# Mutations in a nanobody designed against an Hpt domain-containing protein from Pacificibacter

Target sequence: MINKKHSQTAIEQKLAQTLERTKQRFIVDLNHKIAEIETIQILIQNETERQNALARLAFITHRFSGIAATLGLQSIGDCAAEIEQQIASFIQTPTQLSILSGRIEKLLDLMEDAIVKAL

Starting nanobody, numbered sequentially along the chain: QVQLQESGGGLVQAGGSLRLSCAASGRTDILALMGWFRKAPGKEREFVAAIILIGGSTYYADSVKGRFAFSRDNAKNTVYLQMNSLKPEDTAVYYCVARVAARLGRTEPEYYAYWGQGTQVTVSS

The predicted pose of the binder on its target:
Amino acid sequence: MINKKHSQTAIEQKLAQTLERTKQRFIVDLNHKIAEIETIQILIQNETERQNALARLAFITHRFSGIAATLGLQSIGDCAAEIEQQIASFIQTPTQLSILSGRIEKLLDLMEDAIVKAL
Amino acid sequence: QVQLQESGGGLVQAGGSLRLSCAASGRTDILALMGWFRKAPGKEREFVAAIILIGGSTYYADSVKGRFAFSRDNAKNTVYLQMNSLKPEDTAVYYCVARVAARLGRTEPEYYAYWGQGTQVTVSS
């Protein structure tokens, strides 16, 4: 019979293992997302490609803003949320596009930092 | 954690070809990008080329575009730089480099955490 202390310890260990596996999977996927986001950076400069590229970026940043803080990656989550909000506000001018590009570069730097720190 | 070993350098006449190899060992699972820099006497280190290991996207310096080409084998831990139509200006020590992030367009040496020991390429006229 497992006593109350041993049962709570087992539950805590399982939760910690699940969070760590989730974080490791997220980190492994970051390089795929970096490559995709770098492609998006190029495509948003082309009027014909821009809206599809922004839709792809909105999907990525929505996912990051939903999960990154839970994994201890608050800065990625916050930056992703800023990008998502900017896309929702429409991007019509060169100034707005320049601001978005700067935010994307910041997100990429944060993602790279997370990869390096996980080593 | 990661070691890079270059090979394939040497002496060649202008117009000739060489193939450089770079084998990675150690914690190679963390690598996302491999590439090459070169240093000629009296010059700064110069970006030559890079390949993202996932998907194989490449980026070449303008000075080598069309003459140099990447390839790699199934092991994924070895990349090759085929150098054709070599010129005396290509004379340099060539360094294999690697990064843990899949960022193309980074041409400054400071972005690269892992460096090999270098291999000499000398192109005579």
């Amino acid at each position: 019979m497992i006593n109350k202390k041993h049962s709570q310890t087992a539950i805590e260990q399982k939760l910690a293992q699940t969070l760590e596996r989730t974080k490791q999977r997220f980190i492994v996927d970051l390089n795929h997302k970096i490559a995709e986001i770098e492609t998006i950076q190029i495509l948003i400069q082309n009027e014909t490609e821009r809206q599809n590229a922004l839709a792809r970026l909105a999907f990525i940043t929505h996912r990051f803003s939903g999960i990154a803080a839970t994994l201890g990656l608050q800065s990625i989550g916050d930056c992703a949320a800023e990008i998502e909000q900017q896309i929702a506000s429409f991007i019509q001018t060169p100034t707005q596009l320049s601001i978005l590009s700067g935010r994307i570069e910041k997100l990429l730097d944060l993602m790279e930092d997370a990869i390096v720190k996980a080593l | 954690q990661v070691q890079l070993q270059e090979s394939g350098g040497g002496l060649v006449q202008a117009g000739g070809s060489l193939r450089l190899s770079c084998a990675a060992s150690g914690r190679t699972d963390i690598l996302a990008l491999m590439g090459w820099f070169r240093k000629a006497p009296g010059k700064e280190r110069e970006f030559v080329a890079a390949i993202i290991l996932i998907g194989g996207s490449t980026y070449y310096a303008d000075s080598v575009k069309g003459r140099f080409a990447f390839s790699r084998d199934n092991a994924k831990n070895t990349v090759y730089l085929q150098m054709n139509s070599l010129k005396p200006e290509d004379t340099a020590v060539y360094y294999c480099v690697a990064r843990v992030a899949a960022r193309l367009g980074r041409t400054e040496p400071e972005y690269y955490a892992y460096w090999g020991q270098g291999t000499q390429v000398t192109v005579s006229s």

All structures and outcomes here were computed rather than measured, and real binding may differ.

## Design 1: S57N

S57N, in CDR2, was predicted to be tolerated. Neither serine nor asparagine made a lasting contact with the target, so exchanging these small polar residues had little to act on. The starting nanobody remained the baseline, the best design so far and the parent of the next.

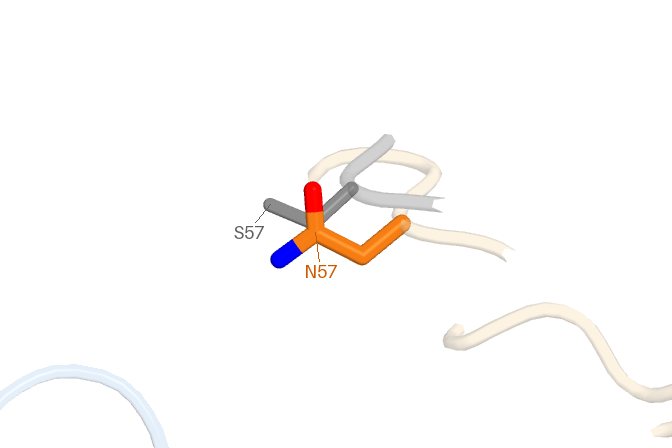
The S57N site, with the old side chain gray and the new one orange; target residues, blue in the close-ups, are too distant to appear here. Dashes in these pictures mark polar contacts in a single prediction; the description keeps to bonds found in a majority of the models.

## Design 2: I54L

With I54L, also in CDR2, predicted affinity was essentially unchanged. Leucine rested against the target's His32 as isoleucine had, suggesting that this contact accepted either branching pattern. The baseline kept Ile54.

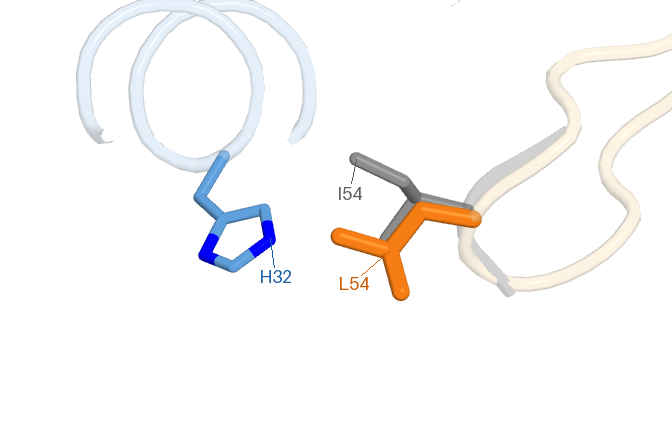
I54L beside the target's His32.

## Design 3: R103Y

The CDR3 mutation R103Y was predicted to be severely damaging and was discarded. Arg103 had lain against the target's Ile34, Glu38 and Leu108, donated a hydrogen bond to the Leu108 backbone, and formed salt bridges with Glu38, Glu105, Asp109 and Glu112. Arginine suits such a site, with a flexible hydrocarbon stem for the nonpolar residues and a positive tip for the acids. Neutral, rigid tyrosine cannot do both jobs, which probably explains why no reliable complex emerged.

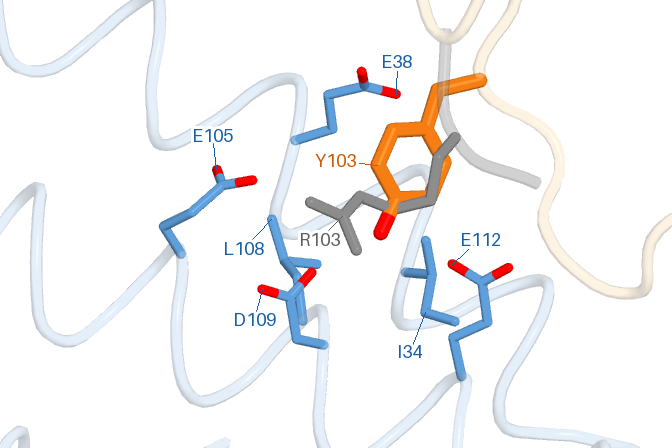
R103Y among the target's Ile34, Glu38, Glu105, Leu108, Asp109 and Glu112.

## Design 4: V100F and R106N

Predicted binding was far weaker when V100F and R106N were combined in CDR3. Val100 had nestled against the target's Ile115 and Leu119, with a backbone hydrogen bond to Asn31, while Arg106 had paired with the target's Asp109. The mutant could not be placed with confidence. Crowding by phenylalanine or loss of the charge could have been responsible, and neither mutation was kept.

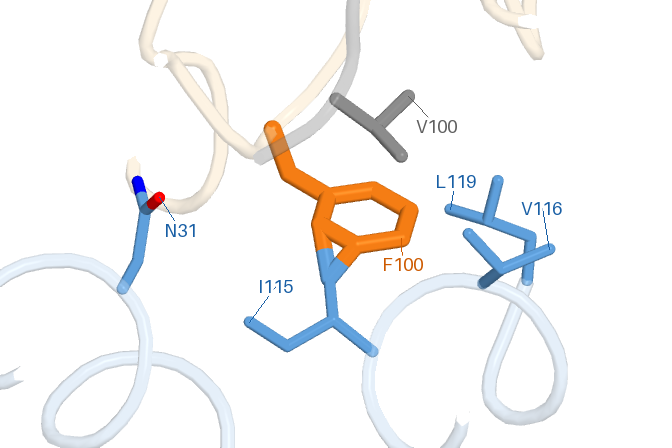
V100F near the target's Asn31, Ile115, Val116 and Leu119.

## Design 5: R106Y

R106Y sharply decreased predicted affinity and was rejected. The salt bridge from this CDR3 arginine to the target's Asp109 was no longer possible, and the binding arrangement became uncertain. Both neutral replacements at position 106 had now appeared in poor designs, consistent with a need for positive charge there at this stage.

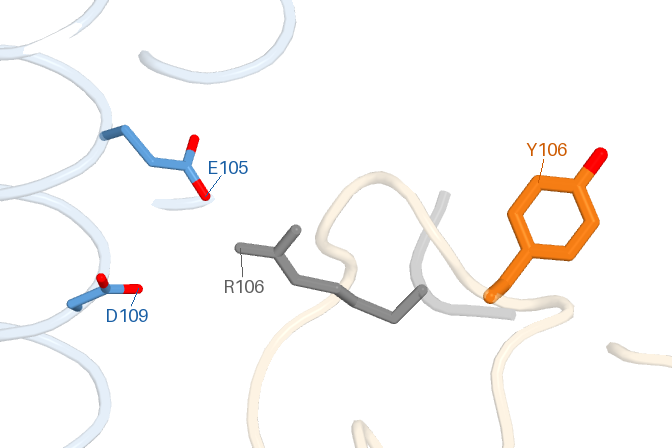
R106Y near the target's Glu105 and Asp109.

## Design 6: R99A and L104R

Together, the CDR3 mutations R99A and L104R were predicted to be advantageous. Alanine gave up Arg99's salt bridge to the target's Glu112. Arg104 preserved leucine's backbone hydrogen bond to the target's Glu38, and also leaned against that glutamate and paired with its charge. Elsewhere, the binder's Ile54 reached the target's Asn31, and the binder's Ala101 reached the target's Ile115.

The pair effectively relocated a positive charge within the loop, perhaps to a more useful position, although the two contributions could not be separated. This design became the baseline.

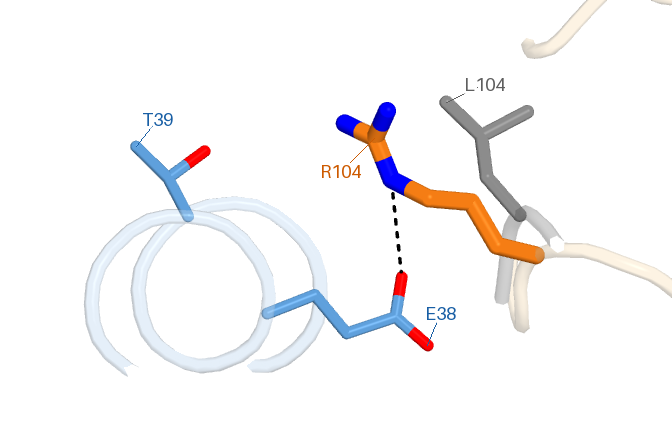
L104R beside the target's Glu38 and Thr39.

## Design 7: A101T and Y111R

Adding A101T and Y111R, both in CDR3, made predicted binding much weaker. Thr101 retained alanine's contacts with the target's Glu112 and Ile115 and added a hydrogen bond to Glu112. Arg111 formed a salt bridge with that glutamate, which tyrosine had only grazed, and the binder's Arg104 gained one with the target's Glu105.

However, the binder's Arg106 lost a salt bridge to Glu112, and its Ala102 lost a close contact with the target's Asn31. The new interactions may have displaced existing ones, but the contacts did not fully explain so large a decline. Both mutations were dropped.

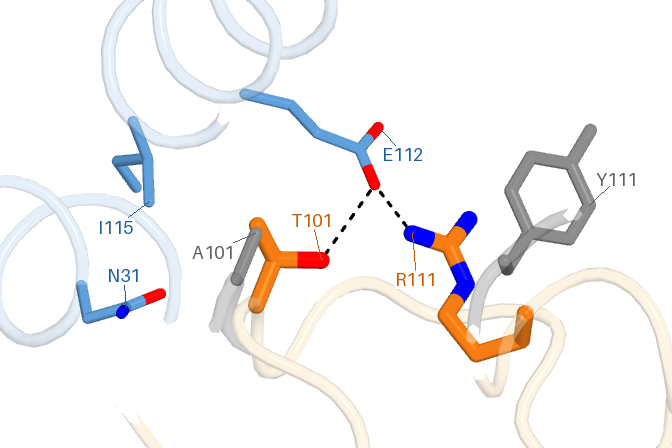
A101T and Y111R with the target's Asn31, Glu112 and Ile115.

## Design 8: A32I and R104Y

A32I in CDR1, combined with R104Y in CDR3, was predicted to be highly damaging. The binder's Ala32 had sat against the target's Asn31, where isoleucine may have been too bulky, and tyrosine could not reproduce Arg104's salt bridge to the target's Glu38. With no dependable model of the complex, the cause remained unresolved, and the baseline stood.

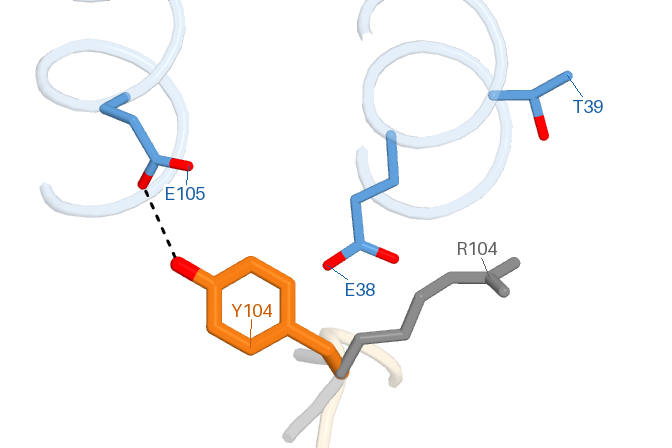
R104Y near the target's Glu38, Thr39 and Glu105.

## Design 9: A101V

Predicted affinity decreased with A101V in CDR3. Valine touched the target's Glu112 and Ile115 as alanine had, but its neighbors suffered. The binder's Val100 lost contact with the target's Val116, Ala102 no longer rested against the target's Asn31, and Arg103 lost its hydrogen bond to the target's Leu108 backbone. Valine and threonine both branch close to the backbone, and both accompanied the loss at Ala102, suggesting that extra bulk here shifted the loop. Ala101 was retained.

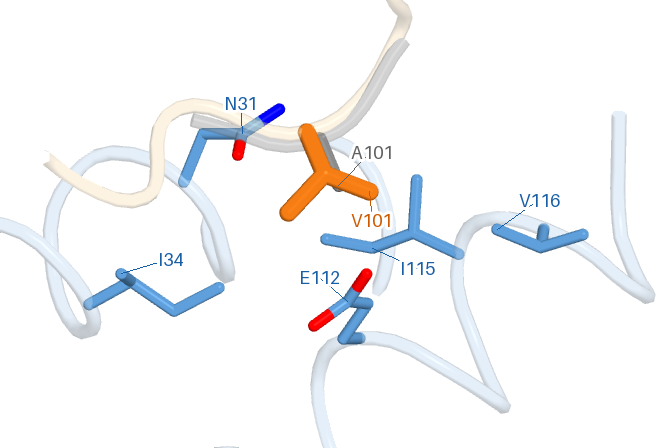
A101V among the target's Asn31, Ile34, Glu112, Ile115 and Val116.

## Design 10: I52R

I52R, in CDR2, increased predicted affinity. Isoleucine had made no persistent contact, whereas the longer, charged arginine formed a salt bridge with the target's Glu38.

CDR3 also rearranged. The binder's Arg103 gained close contact with Glu38 and a backbone hydrogen bond to the target's Glu112, while Arg104 now lay by the target's Asp109, Glu112 and Asp113. In exchange, the binder's Val100 and Ala101 lost contact with the target's Val116 and Ile115, respectively, and Ala102 lost its backbone hydrogen bond to the target's Asn31. Engaging more of the acidic surface apparently outweighed these losses, and this design became the baseline.

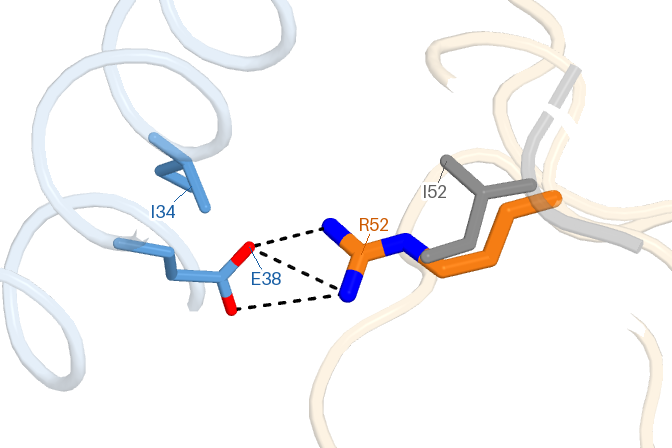
I52R near the target's Ile34 and Glu38.

## Design 11: R27H and R103I

Predicted affinity decreased steeply with R27H in CDR1 and R103I in CDR3, and neither was adopted. Arg27 had only brushed the target's Val28, whereas Arg103 had formed salt bridges with the target's Glu38, Glu105 and Asp109. No trustworthy complex was obtained. Given the earlier R103Y result, losing Arg103 was the likelier cause: isoleucine offers a nonpolar surface but neither the reach nor the charge.

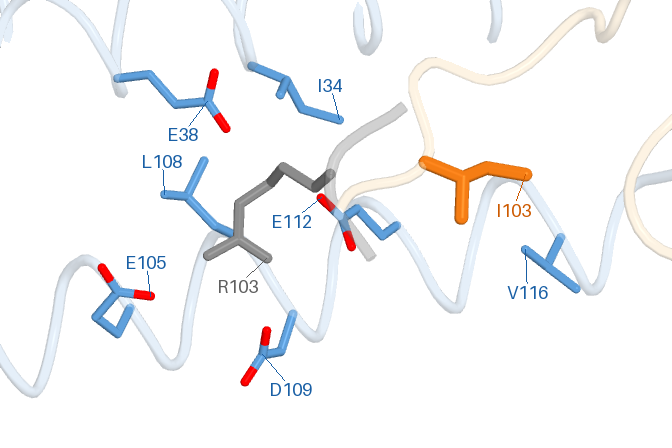
R103I with the target's Ile34, Glu38, Glu105, Leu108, Asp109, Glu112 and Val116.

## Design 12: R103H and R104Y

The CDR3 pair R103H and R104Y gave far weaker predicted binding. Between them, the arginines had engaged the target's Glu38, Glu105, Asp109, Glu112 and Asp113. Histidine is shorter and mostly uncharged at neutral pH, and tyrosine is neutral, so this stretch of the loop probably ceased to complement the acids. The mutant found no well-defined position on the target and was set aside.

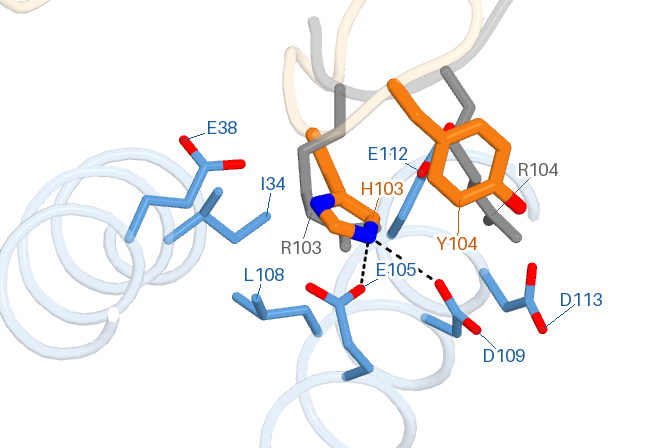
R103H and R104Y with the target's Ile34, Glu38, Glu105, Leu108, Asp109, Glu112 and Asp113.

## Design 13: R104Y

On its own, R104Y was predicted to be tolerated. Arg104's salt bridges to the target's Asp109, Glu112 and Asp113 disappeared, and Tyr104 instead made a backbone hydrogen bond to the target's Glu38. The binder's Arg103 lost its close fit against Glu38 and its backbone bond to Glu112. Possibly in compensation, the binder's Arg52, Val100 and Ala101 gained contacts with the target's Ala35, Val116 and Ile115, respectively.

This result pointed to R103H as the main liability in design 12. It also cast suspicion on A32I in design 8, though less firmly, because that baseline lacked Arg52. The baseline kept Arg104.

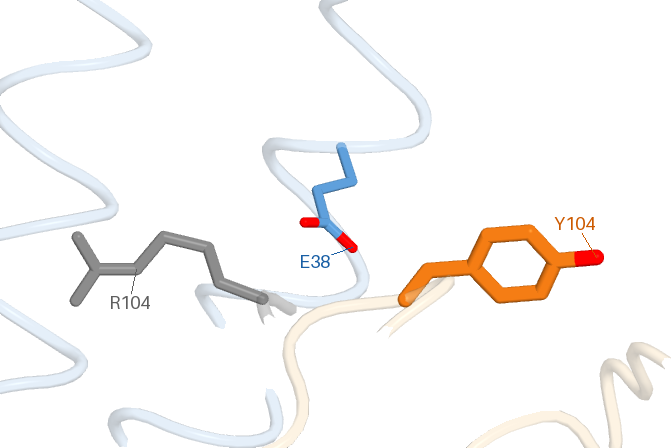
R104Y beside the target's Glu38, with the previous binder superimposed on the new pose.

## Design 14: S57N

Repeated on the current baseline, S57N left predicted binding about the same. This CDR2 position still had no stable partner on the target with either side chain, and serine stayed.

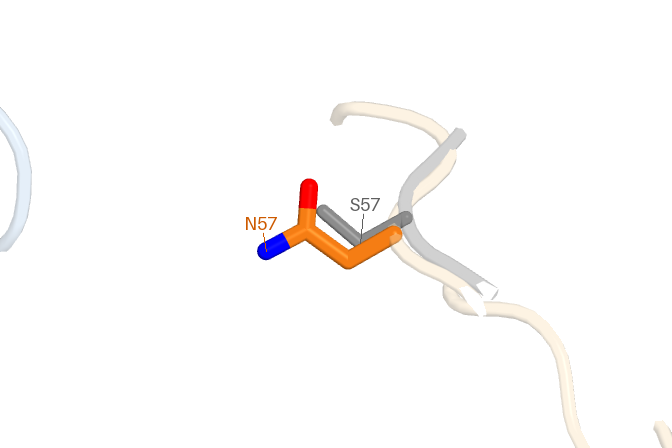
The S57N site, with no target residue near enough to be drawn.

## Design 15: D29N and R104K

D29N in CDR1 and R104K in CDR3 produced no clear change in predicted affinity. Asn29, like the aspartate, merely skimmed the target's Val28. Lys104 kept the backbone hydrogen bond and close contact with the target's Glu112 and the salt bridge to Asp113, but lost those to Asp109 and Glu112. The binder's Arg103 shifted its close contact from the target's Glu38 to Glu112. Position 104 again appeared adaptable, and the baseline was unchanged.

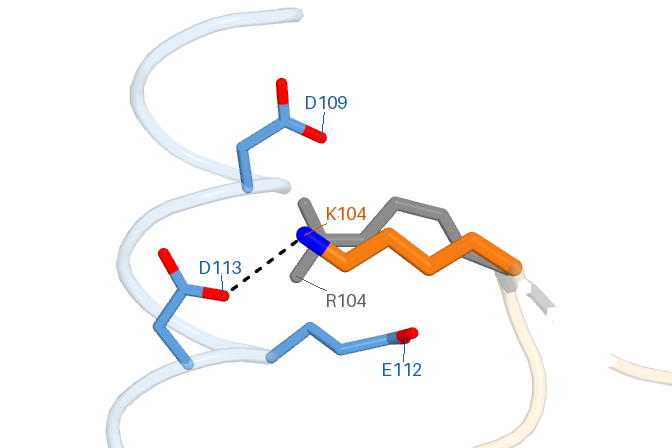
R104K near the target's Asp109, Glu112 and Asp113.

## Design 16: I30A

The CDR1 mutation I30A was predicted to be damaging. Isoleucine had made a hydrophobic contact with the target's Leu119, which alanine was too short to maintain. The binder's Arg103 also lost its fit against the target's Ile34 and Glu38, and its Ala101 left the target's Glu112. New contacts with the target's Asn31, Ala35 and Ile115 apparently did not compensate. Ile30, which may have helped seat the whole interface, was retained.

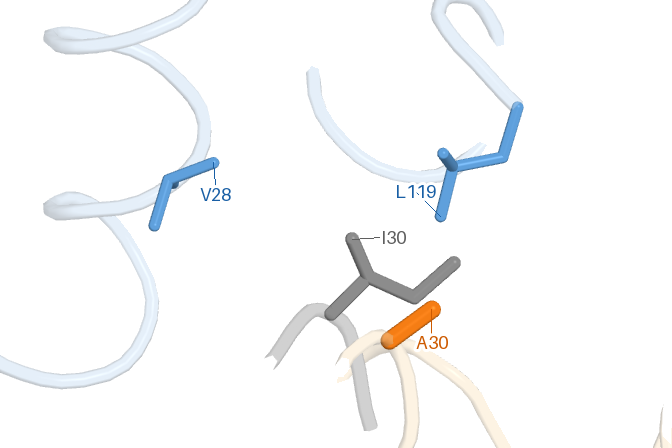
I30A near the target's Val28 and Leu119.

## The resulting nanobody

The best overall was design 10, carrying I52R, R99A and L104R. Its predicted binding was far stronger than that of the starting nanobody, and its interface was modelled with confidence.

Final sequence: QVQLQESGGGLVQAGGSLRLSCAASGRTDILALMGWFRKAPGKEREFVAAIRLIGGSTYYADSVKGRFAFSRDNAKNTVYLQMNSLKPEDTAVYYCVAAVAARRGRTEPEYYAYWGQGTQVTVSS

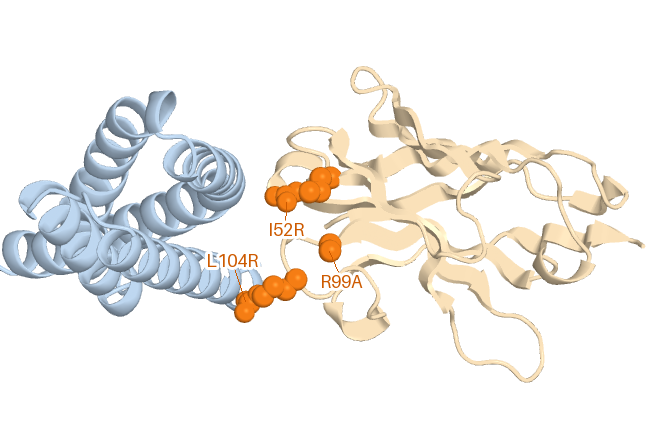
The final complex, with the target pale blue, the binder pale orange, and side chains that differ from the start as orange spheres.

## What the predictions favored against this target

Above all, the predictions favored long, positive side chains facing the target's acidic helical surface. The binder's Arg103 was central, pairing with the target's Glu38, Glu105 and Asp109 while lying against Ile34 and Leu108. Every design that replaced it fared far worse. The binder's Arg52 added a useful salt bridge to Glu38. Its Arg104 engaged the target's Asp109, Glu112 and Asp113, although lysine or tyrosine was tolerated once Arg52 was present. Arg106 also seemed worth keeping on the early evidence, despite not being among the final contacts.

Nonpolar contacts completed the interface. The binder's Ile30 and Val100 met the target's Leu119, with Val100 also touching Ile115 and hydrogen-bonding through its backbone to Asn31. Isoleucine or leucine at binder position 54 suited the target's His32, and small alanine was preferred at binder position 101.

The changes to avoid were replacing Arg103, truncating Ile30 and adding branched bulk at position 101. Larger residues at binder positions 32 and 100 were suspect, though never tested alone. Extra charge was no guarantee either: the design containing Arg111 gained salt bridges, yet its predicted binding was much weaker.